Biochemist: What is the target, and where is the site?

Structural biologist: It is bacterial ClpS, the adaptor of the ATP-dependent Clp protease. The site spans helices and neighbouring loops, mixing acidic and hydrophobic side chains. All structures and binding changes here are computed predictions, not laboratory measurements.

Biochemist: The target sequence is: MENTAVAPAATPSTSPKGKSEEQHERLFHVVLLDDDEHTYDYVIEMLQKLFVFSTEVAFQHAVEVDTTGRTIVITCERPQAEFARDQIQAYGADPRMPNSKGSMSAVLVPVGNTDVG

The starting binder, a nanobody, is: DVQLVESGGGLVQPGGSLRLSCAASGRTSSIAIMGWFRQAPGKEREFIGAILWSVGIAYYALSEYGRFTISRDNSKNTLYLQMNSLRPEDTAVYYCAAARKGRRLRRGGWAYWGQGTLVTVSS

In silico complex, binder last:
């Protein structure tokens, strides 16, 4: 059912999309996971291209994922978080690694969820 | 094809300062990242921080809280660790490490290691 009555700039109506406002309040962490098929260069370039990060921020994420196993790249509402995860997972193999078969992995973790393992 | 040599370790009193150096030689143009680690007696090796060589941007592990500064002199291919307000628990062998351009993630990114330099902080 569409939800046109709600939103200001968020296009009511037209809007089979009206339900998304109720879901916008739940935030998710987009978590990039470590692996051994990608390089620091790949992570820095990917994060700069996908999230428009400065070199400093991208490098900080690369070191964090390498040394701890994961890094939270962005925290946002579910639709944007799913999009970001999908972009990470579609970015492609690392041309610097002959054996790289594809993209890095990312997962979504709800903010405030203590069951994240 | 890259050799790393640390220097500057020694005995220092609590509250003192010390500057460690790591001179890189060989195929240094292949270095993308350099970093500092330390290993205290009976403990696992601990990551201190790293620097992106091309631009000099540093990352620090949270445990240091601003007492340590990583820098580099690109013209001398030398990495530095400035340590201030030293405490006895900073006693350790300090290691310099480097990762090449195109190095993979997950522990295997540090291809080159120095022999270490001992820092002793004692009252």
């Amino acid at each position: 059912m569409e939800n046109t009555a709600v939103a200001p700039a968020a296009t009511p109506s037209t809007s089979p999309k009206g339900k998304s406002e109720e879901q916008h309040e739940r935030l998710f962490h987009v978590v990039l996971l470590d692996d051994d098929e990608h390089t620091y260069d790949y992570v820095i370039e990917m994060l700069q291209k996908l999230f428009v990060f400065s070199t400093e921020v991208a490098f900080q994420h690369a070191v964090e994922v390498d040394t701890t196993g994961r890094t939270i790249v962005i925290t946002c509402e579910r639709p944007q978080a799913e999009f970001a995860r999908d972009q990470i997972q579609a970015y492609g193999a690392d041309p610097r690694m002959p054996n790289s078969k594809g993209s890095m992995s990312a997962v979504l973790v709800p903010v405030g969820n203590t069951d994240v393992g | 094809d890259v050799q790393l040599v640390e220097s500057g370790g020694g005995l220092v009193q609590p509250g003192g300062s010390l500057r460690l150096s790591c001179a890189a030689s060989g195929r240094t143009s292949s270095i993308a990242i350099m970093g500092w680690f330390r290993q205290a007696p009976g403990k696992e090796r601990e990551f201190i921080g790293a620097i992106l060589w091309s631009v000099g941007i540093a990352y620090y592990a949270l445990s240091e809280y601003g007492r340590f500064t990583i820098s580099r002199d690109n013209s001398k291919n030398t990495l530095y660790l400035q340590m201030n307000s030293l405490r006895p628990e900073d006693t350790a062998v300090y290691y310099c490490a480097a990762a090449r351009k195109g190095r993979r993630l997950r522990r295997g990114g540090w291809a080159y290691w120095g022999q270490g330099t001992l820092v002793t902080v004692s009252s």

Numbering runs sequentially along each chain, not by an antibody scheme. Each trial edits the incumbent, the best binder so far. What comes of isoleucine in place of Val55 and asparagine in place of Tyr59, both in CDR2?

Structural biologist: Computed binding goes down. Neither the start nor this variant is placed reliably on the target, so contacts cannot say why.

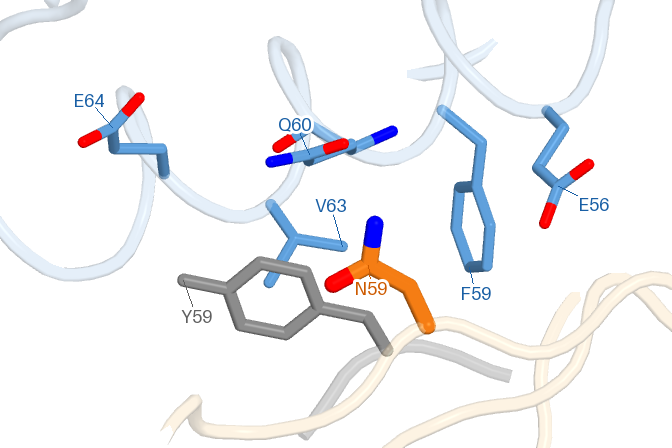
Asparagine (orange) in place of binder Tyr59 (gray), with target Glu56, Phe59, Gln60 and Val63 in blue. Throughout, dashed lines are the polar contacts of just the one model drawn; some don't hold up in repeat predictions, and the text doesn't count them.

Biochemist: And phenylalanine in place of Tyr59, with serine in place of Gly102 in CDR3?

Structural biologist: That is expected to hurt. The ring loses a hydroxyl and the loop some flexibility, but there is no dependable pose to interpret.

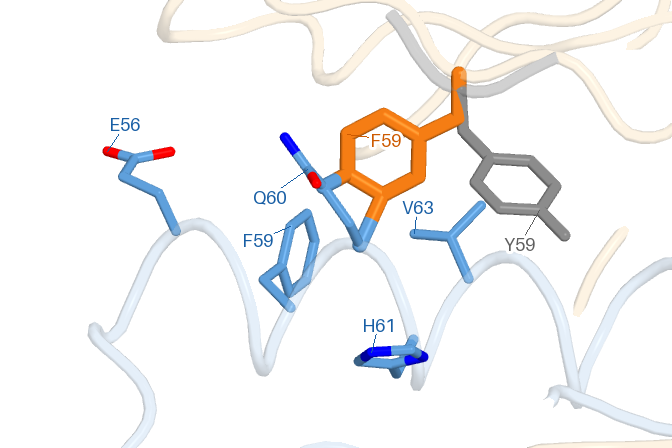
Phenylalanine in place of binder Tyr59, the old binder overlaid on the new pose, with target Phe59, Gln60 and Val63.

Biochemist: What about lysine in place of both Tyr59 and CDR3's Leu105?

Structural biologist: Predicted binding falls, and the pose stays uncertain. Every replacement of Tyr59 comes with a second edit, so none can be blamed alone.

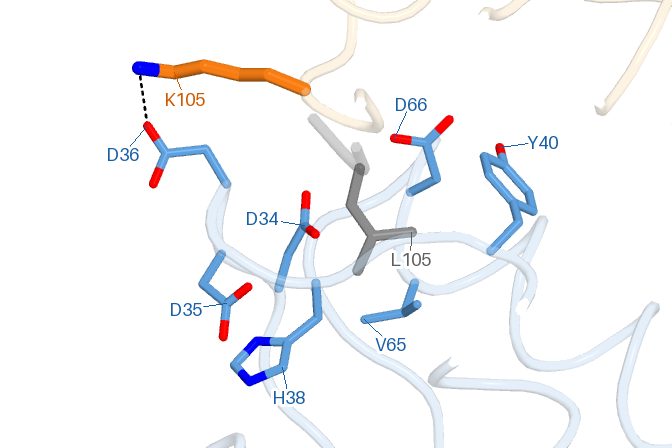
Lysine in place of binder Leu105, with target Asp36, His38, Tyr40 and Asp66.

Biochemist: Aspartate in place of Arg103 and proline in place of Leu105?

Structural biologist: This pair is expected to hurt too. It reverses a charge and restricts the CDR3 backbone, but no trustworthy contacts explain the result.

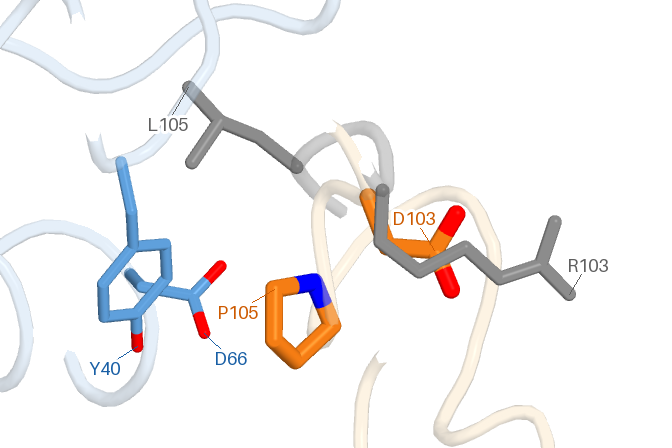
Proline in place of binder Leu105 and aspartate in place of Arg103, the old binder overlaid on the new pose, with target Tyr40 and Asp66.

Biochemist: Arginine in place of Gly102, by itself?

Structural biologist: Computed binding drops, again without a settled pose. Extra positive charge is apparently not enough, even against an acidic target.

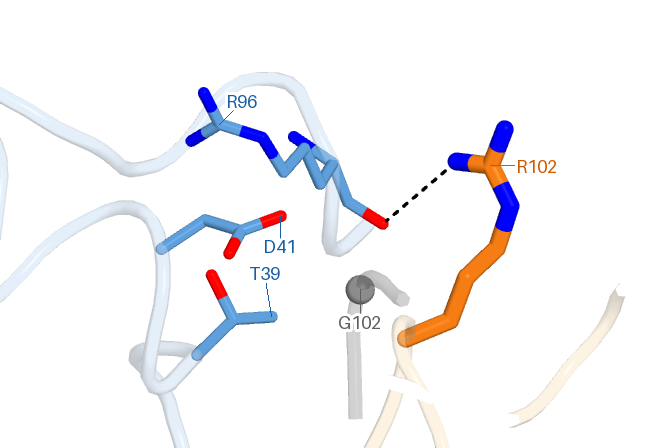
Arginine in place of binder Gly102, with target Thr39, Asp41 and Arg96.

Biochemist: How about glutamate in place of Val55, with glycine in place of Ala111 in CDR3?

Structural biologist: Computed binding goes up, making this the incumbent. A credible pose emerges, with binder Glu55 against target Thr55. Binder Gly111 has no lasting contact and might act through loop shape, but either edit could be responsible.

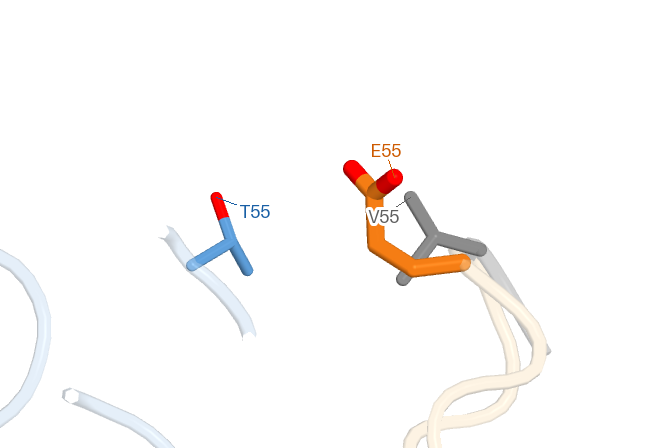
Glutamate in place of binder Val55, with target Thr55.

Biochemist: Leucine in place of Ala50 in CDR2, and tyrosine in place of Arg104 in CDR3?

Structural biologist: They are expected to hurt badly. In the incumbent, Ala50 grazes target Phe59, while Arg104 rests against target Asp36 and Met97. The variant has no reliable pose, perhaps from crowding or from losing a positive charge beside an aspartate.

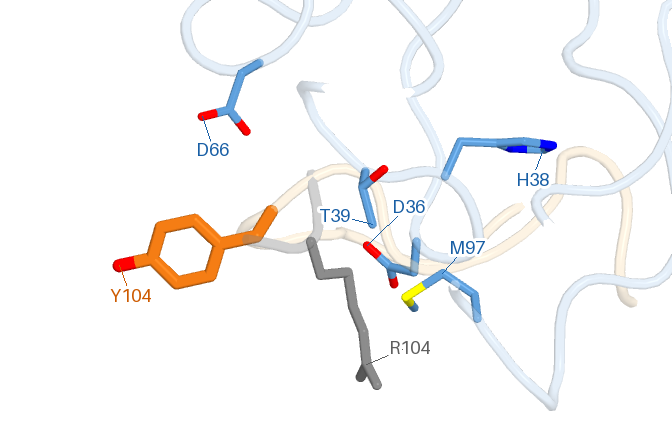
Tyrosine in place of binder Arg104, with target Asp36, His38 and Met97.

Biochemist: Leucine in place of Arg104 and glycine in place of Arg107?

Structural biologist: Computed binding falls sharply, and the placement becomes uncertain. Both CDR3 arginines meet target Asp36 in the incumbent, Arg107 through a salt bridge, so removing both plausibly leaves that acidic loop without a partner.

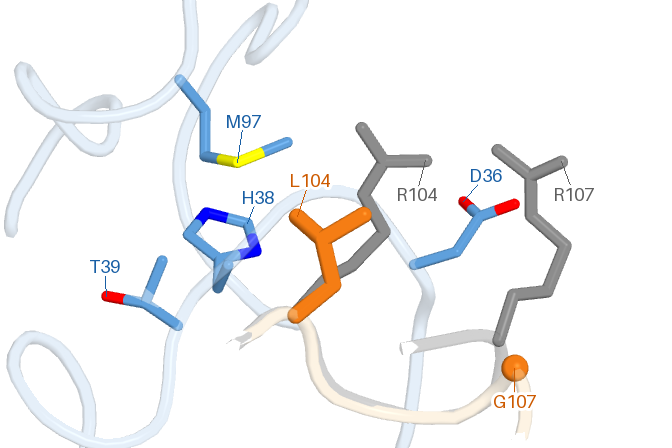
Leucine in place of binder Arg104 and glycine in place of Arg107, with target Asp36 and Met97.

Biochemist: What does valine do in place of both Ile51 in CDR2 and Arg106 in CDR3?

Structural biologist: Predicted binding drops steeply, with no clear pose left. Binder Ile51 only brushes target Phe59. Arg106, however, lies along target Asp34, Asp35 and Asp36, making a salt bridge to Asp34 and a hydrogen bond to its backbone. Valine can do neither, so I suspect that edit, though it is not isolated.

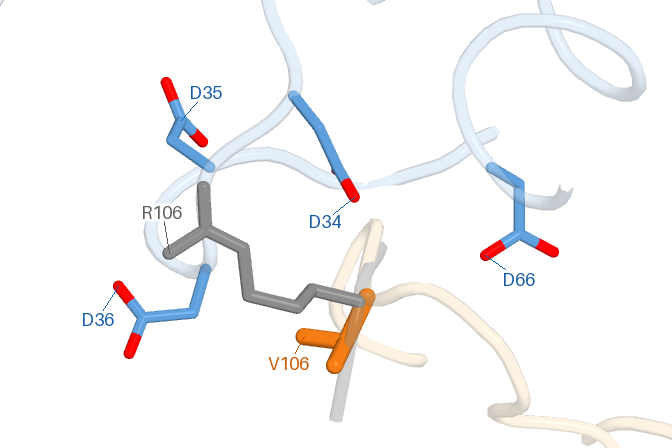
Valine in place of binder Arg106, with target Asp34, Asp35, Asp36 and Asp66.

Biochemist: Glycine in place of Arg103 and serine in place of Leu105?

Structural biologist: These are expected to hurt a great deal. The incumbent's Arg103 leans on target Tyr40 and forms a salt bridge with Asp66, while its Leu105 nestles among target residues including Tyr40, Val43 and Met104. Their backbones hydrogen-bond to those of target Tyr40 and His38, respectively. Trimming both may loosen the loop, and no convincing pose survives.

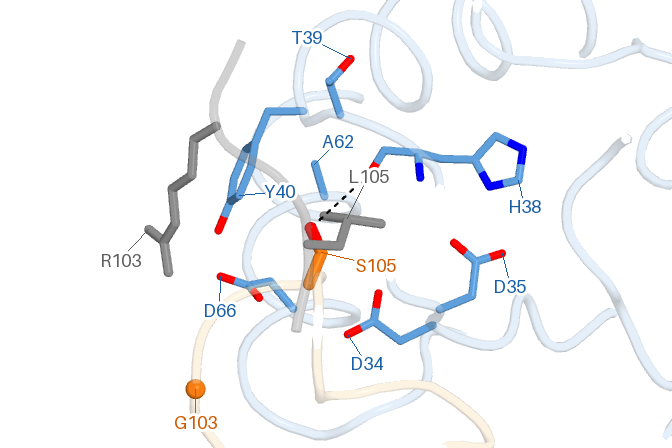
Serine in place of binder Leu105 and glycine in place of Arg103, with target His38, Tyr40 and Asp66.

Biochemist: Arginine in place of Ile33 in CDR1, together with tyrosine in place of Arg104?

Structural biologist: Computed binding goes far down, and the pose is unresolved. Binder Ile33 sits against target Tyr40 and Phe59, an aromatic patch that probably suits a hydrophobic side chain better than a charged one. Losing the arginine beside target Asp36 may also contribute.

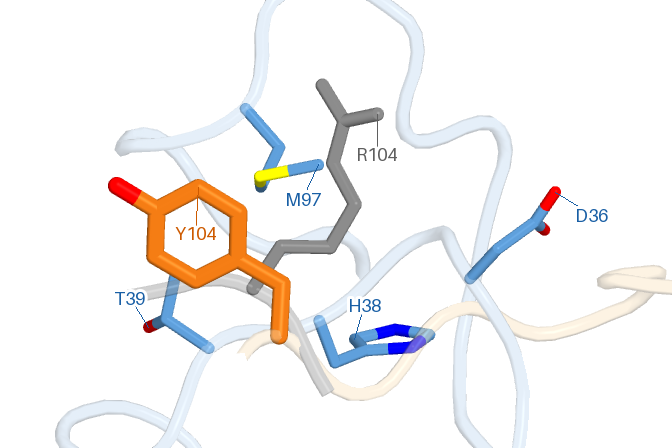
Tyrosine in place of binder Arg104, with target Asp36, Thr39 and Met97.

Biochemist: Phenylalanine in place of Ala32 in CDR1, and glutamate in place of Arg103?

Structural biologist: The pair is expected to help, and both edits join the incumbent. Where Ala32 has no stable contact, Phe32 reaches target Tyr40 and Ile44. Binder Glu103 keeps the backbone bond to target Tyr40 but gives up the packing there and the salt bridge to Asp66. Elsewhere, binder Arg107 gains a salt bridge to target Asp34 and a backbone bond to Asp66, while binder Arg104 and Leu105 lose some packing. Burying the new ring may outweigh these losses, though the edits are not separated.

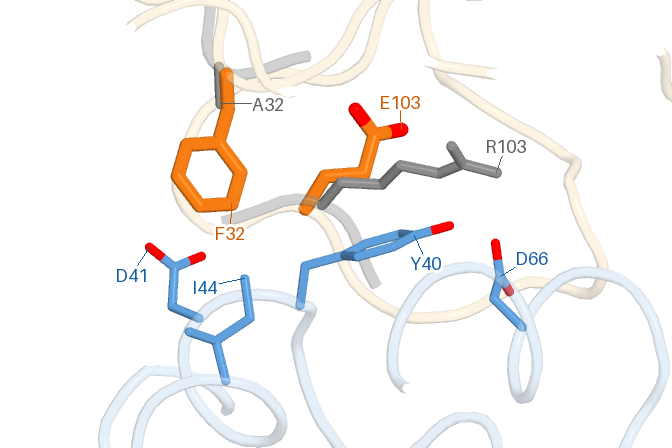
Glutamate in place of binder Arg103 and phenylalanine in place of Ala32, with target Tyr40, Asp41, Ile44 and Asp66.

Biochemist: Within CDR3, isoleucine in place of Leu105 and phenylalanine in place of Trp110?

Structural biologist: Predicted binding declines heavily. Binder Trp110 hydrogen-bonds to target Tyr40 and Asp66, whereas phenylalanine, lacking the ring NH, merely rests on Tyr40. Binder Ile105 keeps most of leucine's contacts, so the missing hydrogen bonds seem the likelier cause. Binder Arg107 also loses its salt bridge to target Asp34.

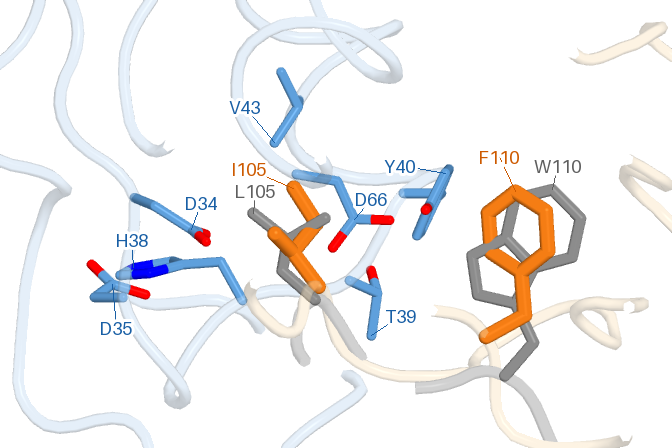
Isoleucine in place of binder Leu105 and phenylalanine in place of Trp110, with target Tyr40, Val43 and Asp66.

Biochemist: Alanine in place of Phe32, again with isoleucine in place of Leu105?

Structural biologist: That is expected to hurt severely, and the binder is no longer placed with confidence. It removes the ring covering target Tyr40 and Ile44, although isoleucine's branching near the backbone could contribute both here and in the previous trial.

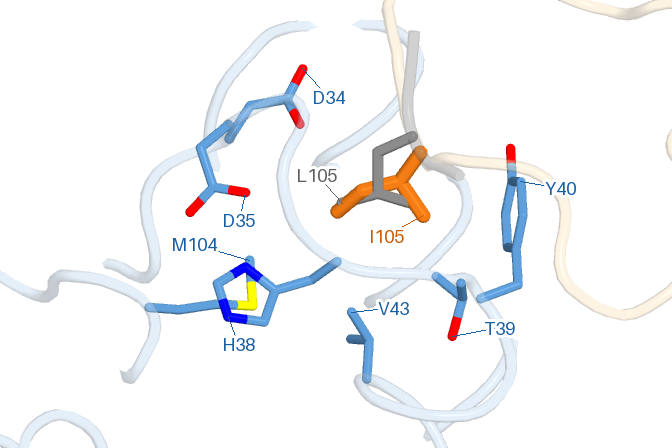
Isoleucine in place of binder Leu105, with target His38, Tyr40 and Val43.

Biochemist: Valine in place of Ala99 in CDR3?

Structural biologist: Computed binding rises, and this becomes the incumbent. Alanine makes no consistent contact, but valine reaches target Tyr40, probably filling a small gap with its extra methyl groups. Binder Phe32 now also touches target Asp41. The gain comes despite binder Leu105 leaving target Thr39 and binder Arg107 losing its salt bridge to target Asp34.

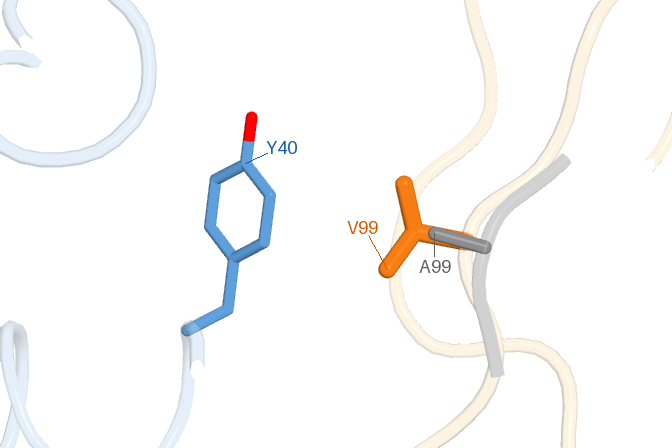
Valine in place of binder Ala99, with target Tyr40.

Biochemist: Serine in place of both Arg104 and Leu105?

Structural biologist: Computed binding is about level, so the incumbent stays. Binder Ser104 only skims target Arg96 and Met97, while Ser105 gives up leucine's contacts with target His38, Tyr40, Val43 and Asp66. Neighbouring backbone hydrogen bonds disappear too. The contacts do not explain why this costs so little.

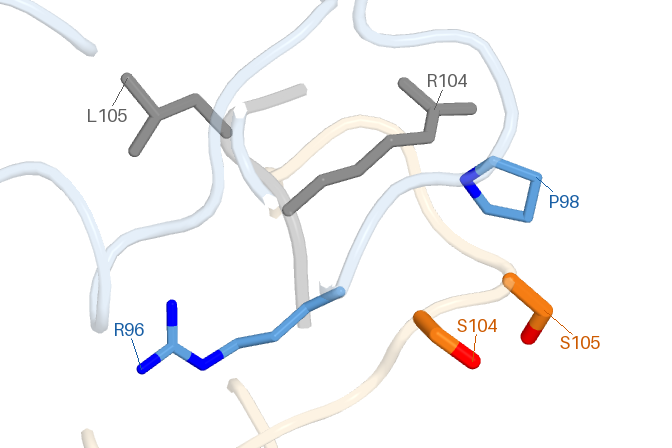
Serine in place of binder Arg104 and Leu105, the old binder overlaid on the new pose, with target Arg96 and Pro98.

Biochemist: Valine in place of Ile33 and glycine in place of Arg107?

Structural biologist: Predicted binding goes down markedly. The shorter Val33 still touches target Phe59 but no longer Tyr40, and binder Gly107 loses the backbone bond to target Asp66. Poorer packing, a floppier loop or both could account for it.

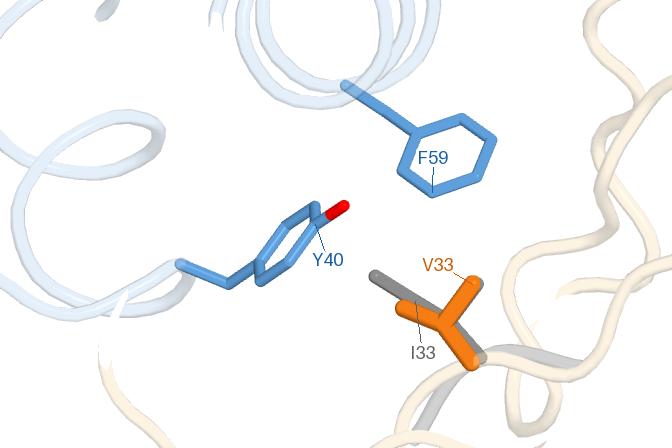
Valine in place of binder Ile33, with target Tyr40 and Phe59.

Biochemist: Which design comes out best?

Structural biologist: It is this one: DVQLVESGGGLVQPGGSLRLSCAASGRTSSIFIMGWFRQAPGKEREFIGAILWSEGIAYYALSEYGRFTISRDNSKNTLYLQMNSLRPEDTAVYYCAAVRKGERLRRGGWGYWGQGTLVTVSS

It carries Phe32, Glu55, Val99, Glu103 and Gly111. Its predicted binding is far better than the start's, though the modelled interface is only moderately confident.

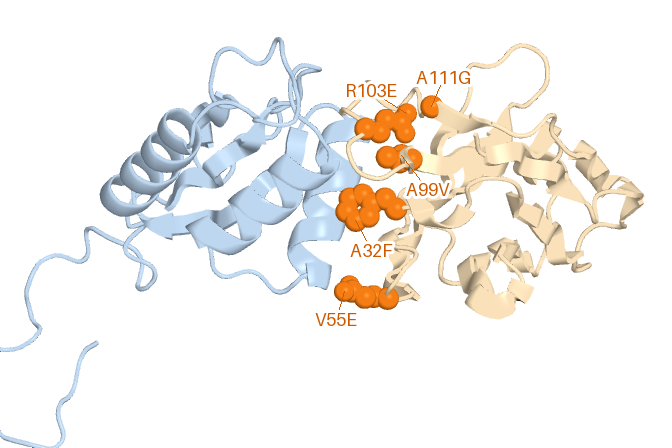
The final complex, with the target pale blue, the binder pale orange and side chains that differ from the start as orange spheres.

Biochemist: So what does this target want from a binder?

Structural biologist: The predictions favor hydrophobic side chains around target Tyr40, supplied by binder Phe32, Ile33, Val99 and Leu105, although only Val99's benefit is isolated. They also favor tryptophan at binder position 110, hydrogen-bonding to target Tyr40 and Asp66, and a CDR3 backbone that bonds to target His38, Tyr40, Asp41 and Asp66. Binder Phe47, Ala50, Leu52, Ile57 and Tyr59 provide a largely hydrophobic face for the target helix from Glu56 to Thr67.

They favor keeping binder Arg106 and Arg107 near the target's aspartates, though their final contacts are through the backbone. Binder positions 104 and 105 are less clear, since they tolerate serines together in the final design. Judging from paired edits, the changes to avoid are shrinking binder Phe32, shortening or charging Ile33, stripping the arginines at 106 and 107, and removing Trp110's hydrogen-bond donor.